Q: The target is a bacterial DUF4160 domain-containing protein, and the starting design is a 77-residue minibinder.

Target: MSPTVKREGKYRFFFNSREETRRHVHVATADGNAKYWLQPRIELATYYNLSSKELEEIEDLVREYANEITSAWNRHFGQ

Starting design: SEEERSARTLERILAYLGGRISGEEREEMERLMARLARTHSVRQQEGFAAFVIENEFSAEDVLNNLQQTVEDAEAAQ

The predicted pose of the binder on its target:
């Protein structure tokens, strides 16, 4: 199951069902996607079809909601 | 053609998944990709495929992401 962690405006924050060792979050719009690492620091991993403005907005949201996203990760993957 | 590129994009995802996708999942993916093509250019479809392959999405994760992407795009119309 790939649950939606949070929706904020046009951005959907979610995890894939497969586990990875390094905490991260996926962020989608209607036509683009990004992956952000949460550890050791918040950092863009990769993306497609997002503008520089959208990436800035997404990074700001990831930083703002970092505690919520990390808590959701721990619940989803048992960490 | 764009139709040929869209078909190749679907084939690329299916080839990446290989035997990890059931016949029912494949049919669902075909339907969702057709819906994606109504709101996404071939370049955007190719970007989606490259991204899920690069990030090693499972069949379940590809389908869930594709479903949500299509729903979000259709809602934005």
């Amino acid at each position: 199951m790939s649950p939606t962690v949070k929706r904020e405006g046009k951005y959907r924050f979610f995890f894939n069902s497969r586990e990875e060792t390094r905490r991260h979050v996926h962020v989608a719009t209607a036509d683009g996607n990004a992956k952000y690492w949460l550890q050791p620091r918040i950092e863009l991993a990769t993306y497609y079809n997002l503008s520089s403005k959208e990436l800035e907005e997404i990074e700001d949201l990831v930083r703002e909601y970092a505690n919520e996203i990390t808590s959701a990760w721990n619940r989803h993957f048992g960490q | 053609s764009e139709e040929e590129r869209s078909a190749r994009t679907l084939e690329r995802i299916l080839a990446y998944l290989g035997g990890r996708i059931s016949g029912e999942e494949r049919e669902e993916m075909e339907r969702l990709m057709a819906r994606l093509a109504r709101t996404h250019s071939v370049r955007q479809q190719e970007g989606f495929a490259a991204f899920v392959i690069e990030n090693e999405f499972s069949a379940e994760d590809v389908l869930n992401n594709l479903q949500q992407t299509v729903e979000d795009a259709e809602a934005a119309q």

How does the binder sit?

A: The structures and effects described here are a structural model's predictions, plausible but unverified by measurement. On binder helix 3, F48 rests against target Y48, and F51 covers target N33, A34 and the strand from T46 to Y48. In the following loop, F57 meets target N16 and H26. On helix 4, D61 hydrogen-bonds to target S2 and S17, Q68 to target R7, and D72 forms salt bridges with target R7 and R12. Each trial changes the best binder so far, called the reference.

Q: Is binding preserved, improved or reduced following N55E and T69Q?

A: Preserved, by prediction. Both original side chains only graze the target. E55 forms a salt bridge with target K35 but also nears the negative target E20, while Q69 hydrogen-bonds to target Y48. Gains and costs may cancel, and the starting design remains the reference.

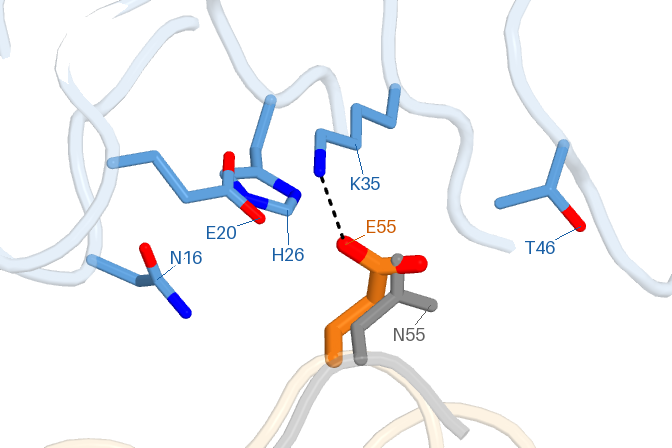
N55E near target H26, K35 and E20, with the old side chain gray, the new one orange and target residues blue. Here and below, any dashes link polar atoms that lie close in one sampled model; the description keeps to bonds found in a majority of the models.

Q: How does R38K affect affinity?

A: No discernible effect is predicted. This helix 2 position makes no lasting target contact as arginine or lysine, and its charge stays positive. The change is not kept.

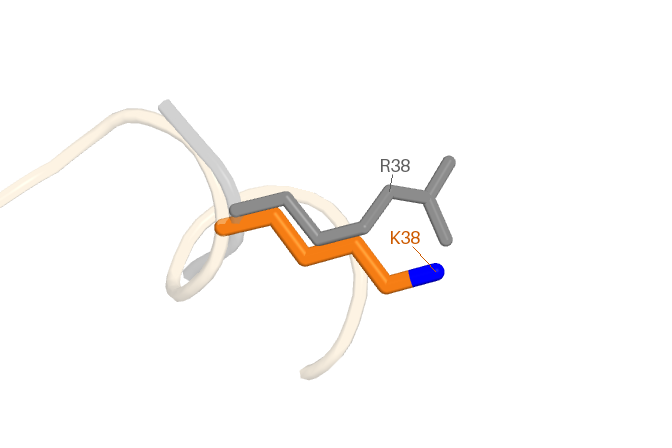
R38K, with no target residue close enough to draw.

Q: Would you expect E60Q with D61T to loosen the binder's hold?

A: Yes, it is expected to loosen, so both are dropped. In the reference, E60 hydrogen-bonds to the backbone of target M1, and D61 to target S2 and S17. The variant cannot be placed reliably. Losing these carboxylates may matter, but their effects cannot be separated.

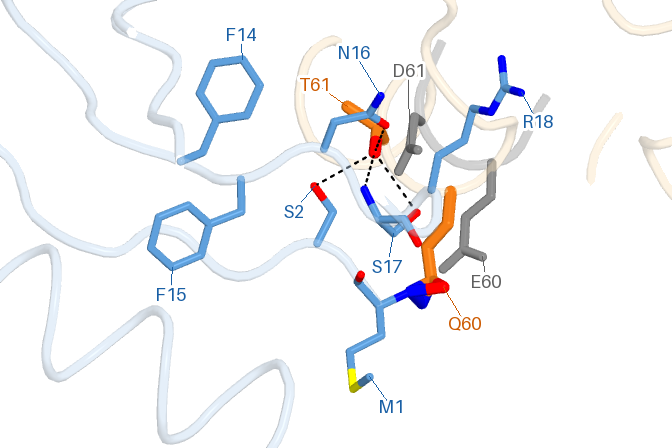
E60Q and D61T near target M1, S2, N16 and S17.

Q: What's the effect of E56D on binding?

A: Neutral, as modelled. The shorter loop residue keeps the backbone hydrogen bond to target R18 and adds a salt bridge with it. That brings no clear benefit, perhaps because water competes for the charges. The reference stands.

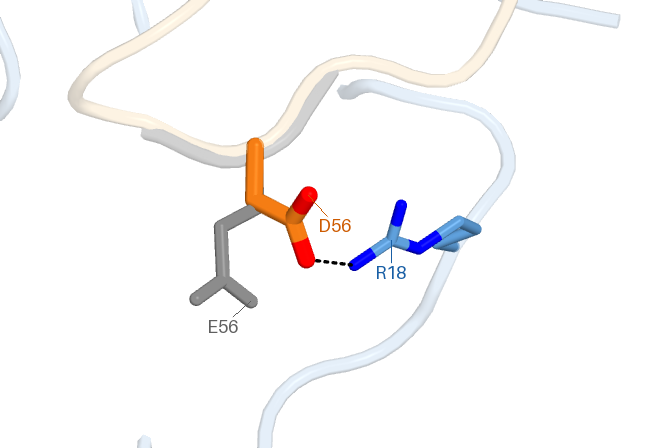
E56D beside target R18.

Q: Do F51N and A73Q improve complementarity at the interface?

A: No, predicted binding worsens, and neither is kept. F51 spreads across target N33, A34 and T46 to Y48, whereas A73 on helix 4 only brushes target A30. No dependable arrangement emerges for the variant. Replacing a broad ring with a small amide is the likelier cause, though it is not isolated.

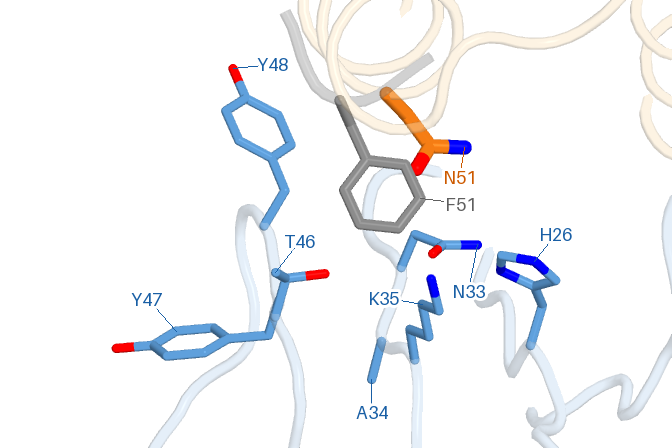
F51N among target N33, A34, T46, Y47 and Y48.

Q: Is binding preserved, improved or reduced with F51L and S58A?

A: It is predicted to be preserved. The binder shifts, L51 settles against target F14 and N33, and loop residue 58 gives up its contact with target R18. Leucine may retain enough hydrophobic bulk to stand in for the ring. The reference is unchanged.

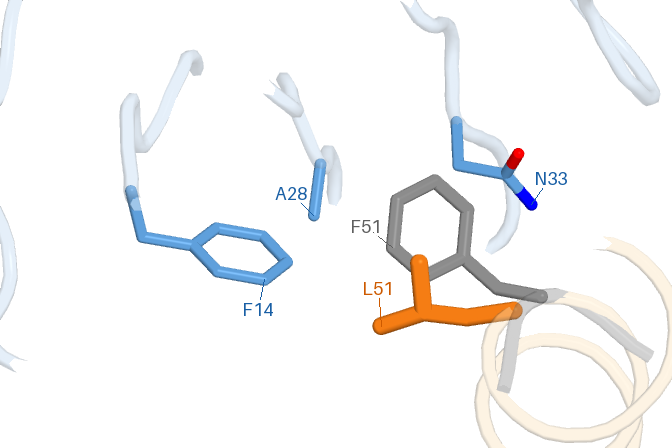
F51L near target F14, A28 and N33, with the old binder laid onto the new pose.

Q: Evaluate the effect of F48V and T69Y on affinity.

A: Computed affinity decreases, so both are discarded. Valine removes the ring lying against target Y48, and tyrosine adds bulk where T69 scarcely reaches target R12 and A30. Lost packing or crowding could be responsible, but the variant's placement is too uncertain to tell.

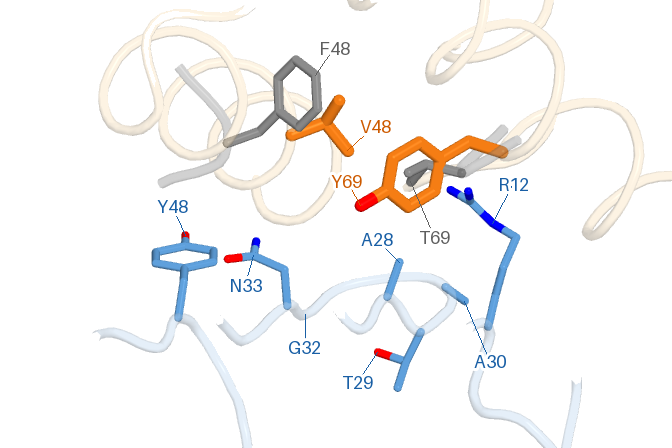
F48V and T69Y near target R12, A30, N33 and Y48.

Q: Would E60W and N65W loosen the hold?

A: Yes, the modelled hold loosens, and neither is kept. E60 bonds to the backbone of target M1, and N65 on helix 4 lies at the edge of target R12, F14 and N33. The tryptophans may be too bulky, though there is no trustworthy bound structure to show it.

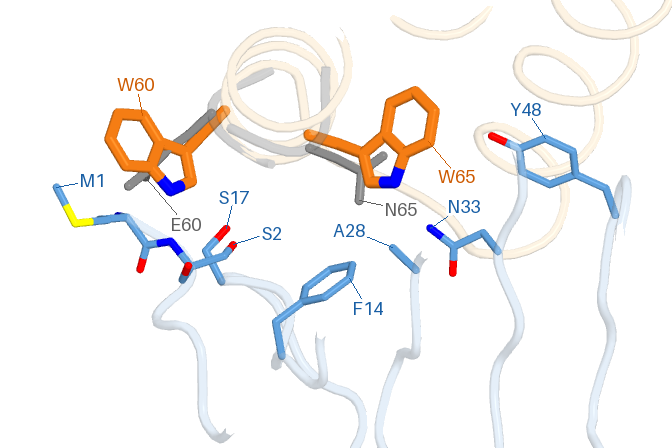
E60W and N65W near target M1, F14 and N33.

Q: What do Q44L and Q68E do to binding?

A: Neutral is the prediction. L44 on helix 3 leans on target N49, which glutamine only skims. E68 turns a hydrogen bond with target R7 into a salt bridge, while binder E56 loses its backbone bond to target R18. With no net gain, the reference stays.

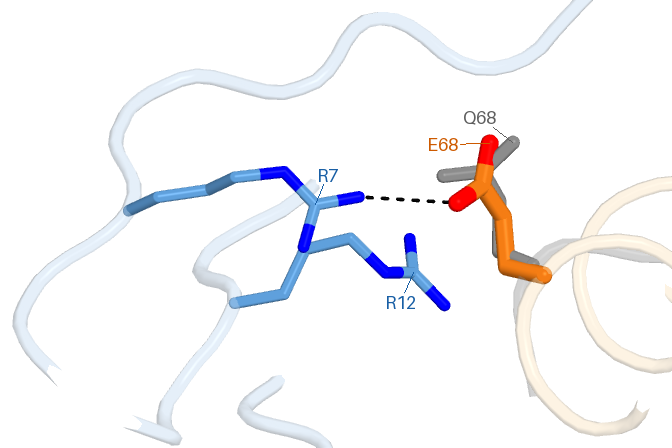
Q68E beside target R7 and R12.

Q: Do G47N and D61S improve the fit?

A: No, computed binding worsens, and both are dropped. G47 on helix 3 hardly meets target Y48, while D61 is bonded to target S2 and S17. Serine may be too short to replace it, but the new contacts are uncertain and either change could contribute.

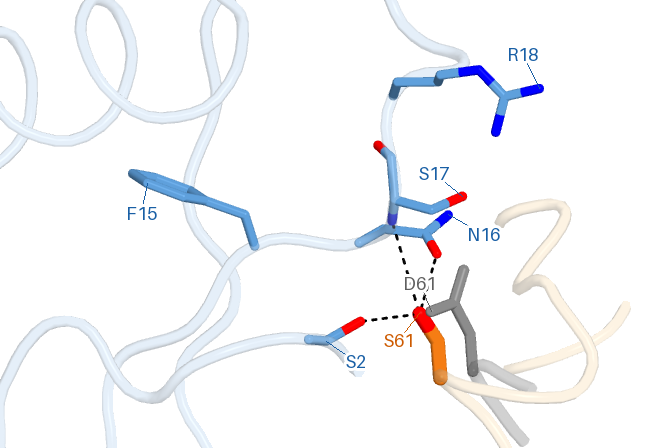
D61S near target S2, N16 and S17.

Q: Following F48Y and E56K, is binding preserved, improved or reduced?

A: Preserved, in the model. The binder's new tyrosine touches target Y48 more lightly than phenylalanine does, and K56 trades the backbone bond to target R18 for a glancing contact with target E19. These thinner contacts seem tolerated, but neither change is kept.

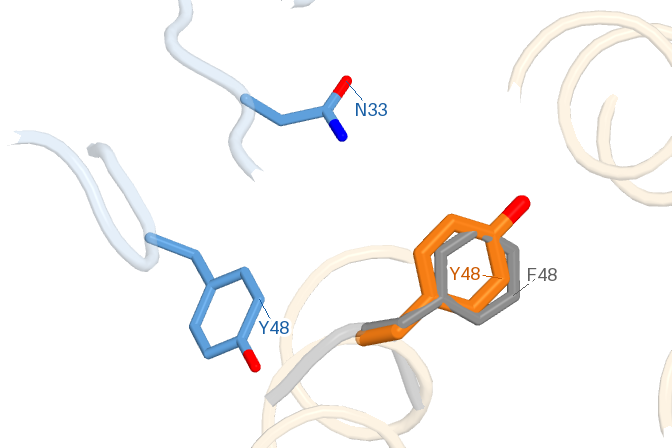
Binder change F48Y beside target N33 and Y48.

Q: What does F57M do to affinity?

A: Nothing discernible is predicted. Methionine gives up the ring's packing against target N16 and H26. New contacts elsewhere, including a hydrogen bond from binder N65 to target N33, may compensate. The reference keeps F57.

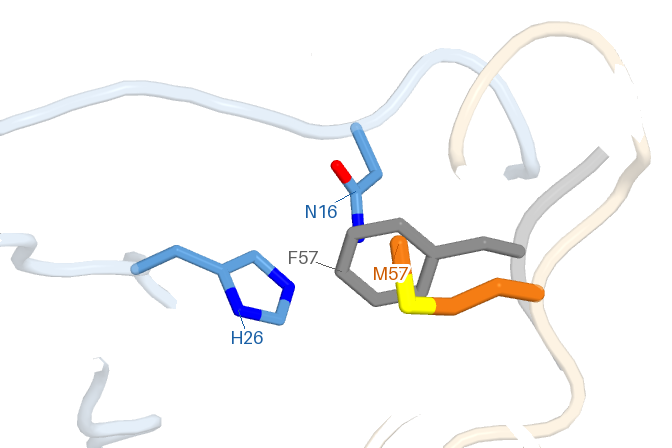
F57M beside target N16 and H26.

Q: Would you expect Q44N and D61Q to loosen the hold?

A: Yes, a looser hold is predicted, with no reliable placement, so neither is kept. Q44 only grazes target D31, Y48 and N49, while D61 bonds to target S2 and S17. Threonine, serine and glutamine at 61 all accompany worse outcomes, suggesting that aspartate's charge and reach matter, although each comes with another change.

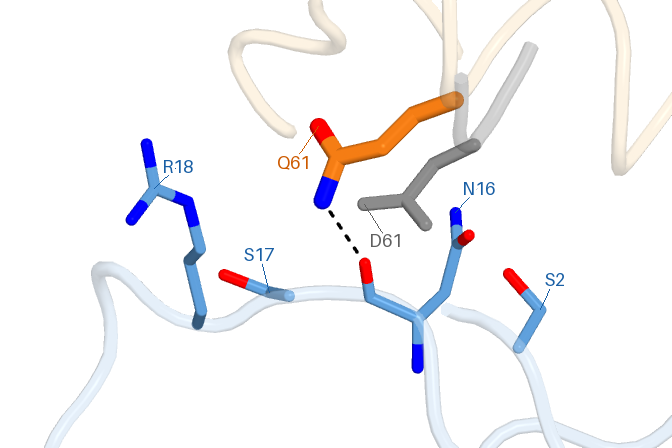
D61Q near target S2, N16, S17 and R18.

Q: What's the effect of M33W and N65L?

A: Neutral, as computed. Position 33 on helix 2 stays out of steady contact. L65 packs against target F14, a suitable hydrophobic partner that asparagine barely reaches, but binder D72 loses its salt bridge with target R12. The starting design is still the reference.

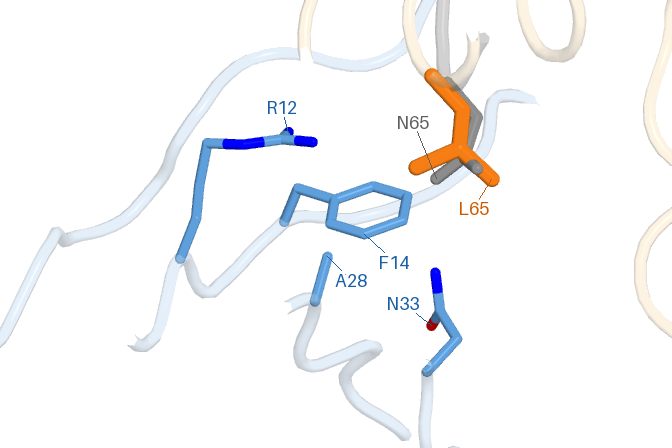
N65L near target R12, F14, A28 and N33.

Q: Do Q68N and A75E improve complementarity?

A: Yes, predicted binding improves, and this becomes the reference. The shorter N68 still lies against target R12 but loses the hydrogen bond to target R7. Position 75, further along helix 4, has no steady contact before or after. These local contacts do not explain the gain. New hydrogen bonds from binder N55 to target T46 and binder N65 to target N33 may help, and neither change can be credited alone.

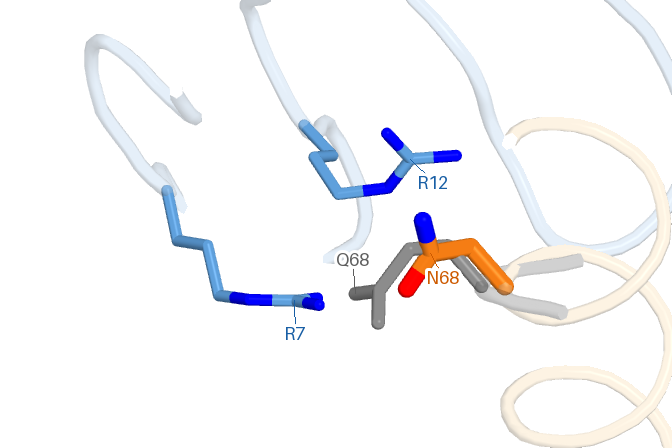
Q68N beside target R7 and R12.

Q: Is binding preserved, improved or reduced following D72S?

A: Improved, by prediction, so S72 joins the reference. Aspartate pairs with target R7 and touches target A30; serine instead hydrogen-bonds to target R12 and touches target T29. The binder shifts, bringing its H40 against target D31. A smaller polar side chain may let helix 4 settle better, even at the cost of a salt bridge.

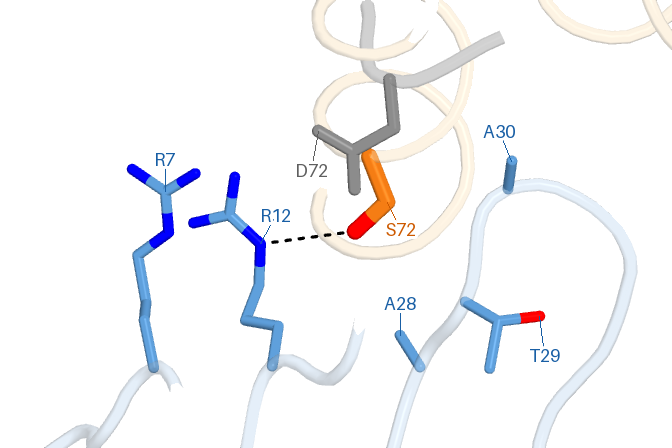
D72S near target R7, R12, T29 and A30.

Q: Evaluate the effect of G47N and T69Q on affinity.

A: Modelled affinity increases, and both enter the reference. N47 hydrogen-bonds to target N49, where glycine has no side chain to offer. Q69 exchanges threonine's bond to target N33 for bonds to target Y48 and the backbone of target T29 and A30, a loop its longer amide seems suited to reach. Both changes appear in earlier trials without a gain, so their value may depend on their partners or on the shifted binder.

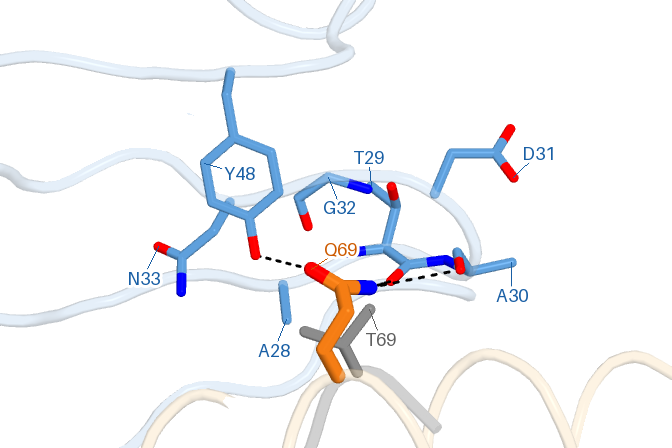
T69Q among target T29, A30, G32, N33 and Y48.

Q: Would you expect F48R to loosen the hold?

A: Yes, it is expected to loosen, and F48 stays. Arginine still lies against target Y48, but hydrogen bonds are lost elsewhere, including binder S58 to target E19 and binder N65 to target N16. A flexible, charged side chain may seat helix 3 less well than an aromatic ring.

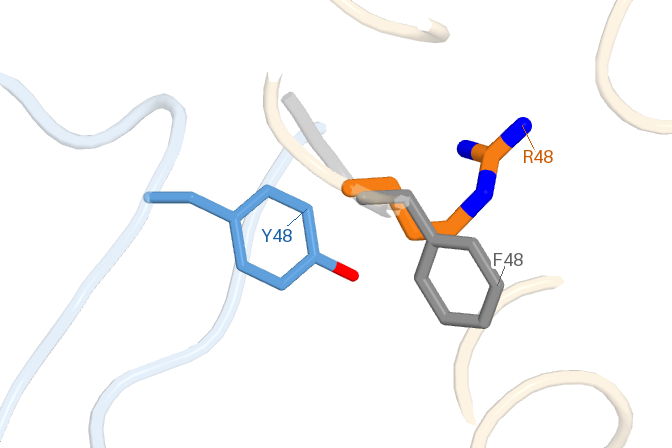
Binder change F48R beside target Y48.

Q: What's the effect of F48L and Q69K on binding?

A: Negative, and the predicted loss is large, so neither is kept. L48 still contacts target Y48. K69 bonds to target N33 and the backbone of target T29 and G32, but loses glutamine's bonds to target A30 and Y48. Lysine cannot accept hydrogen bonds through its side chain, and its charge may be costly to bury, though the missing ring at 48 could also contribute.

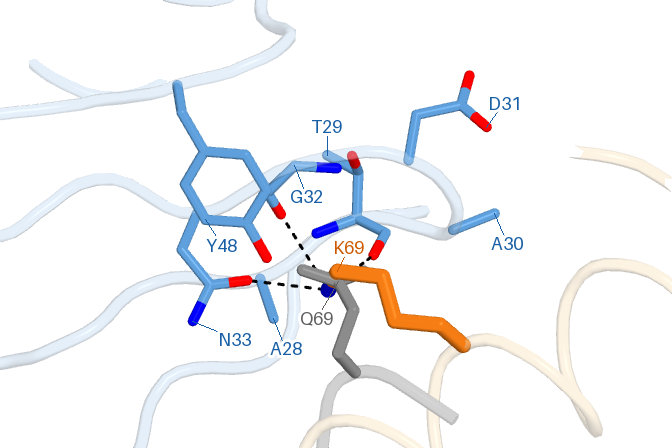
Q69K among target T29, A30, G32, N33 and Y48.

Q: Which design is best overall?

A: The one carrying G47N, Q68N, T69Q, D72S and A75E. It is predicted to bind far better than the start, with a confidently modelled interface.

Final design: SEEERSARTLERILAYLGGRISGEEREEMERLMARLARTHSVRQQENFAAFVIENEFSAEDVLNNLQNQVESAEEAQ

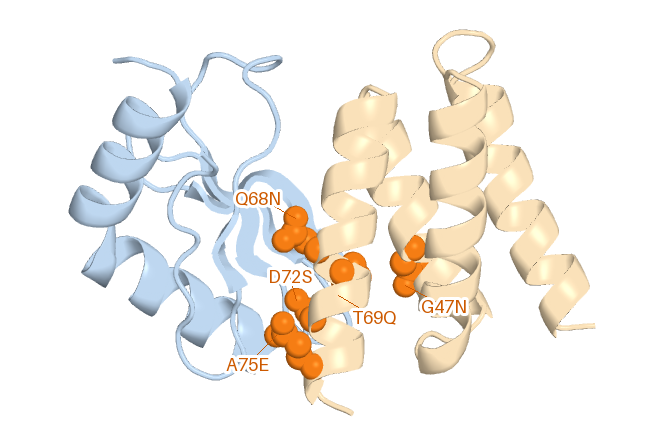
The final complex, with the target pale blue, the binder pale orange and side chains that differ from the start as orange spheres.

Q: What does this target want from a binder?

A: On helix 3, the predictions favor hydrophobic packing against the target's T46 to Y48 strand: an aromatic ring at binder position 48 and phenylalanine at 51, where leucine also seems tolerated. Beside them, binder N47 and N55 supply hydrogen bonds to target N49 and T46.

On helix 4, they favor polar side chains of suitable length: aspartate at 61 for target S17, asparagine at 68 against target R12 and F14, glutamine at 69 for target Y48 and the loop backbone at T29 and A30, and serine at 72 for target R12. In the final complex, binder N64 and N65 bond to target N16, binder E71 pairs with target R12, and binder E75 now reaches target R7 and R12.

The predictions disfavor arginine at binder position 48. Paired changes also caution against replacing D61, or using valine or leucine at 48, asparagine at 51, tryptophans at 60 and 65, or tyrosine or lysine at 69. Extra salt bridges bring no dependable gain, so the predictions favor choosing side chains for their fit and hydrogen bonding as well as their charge.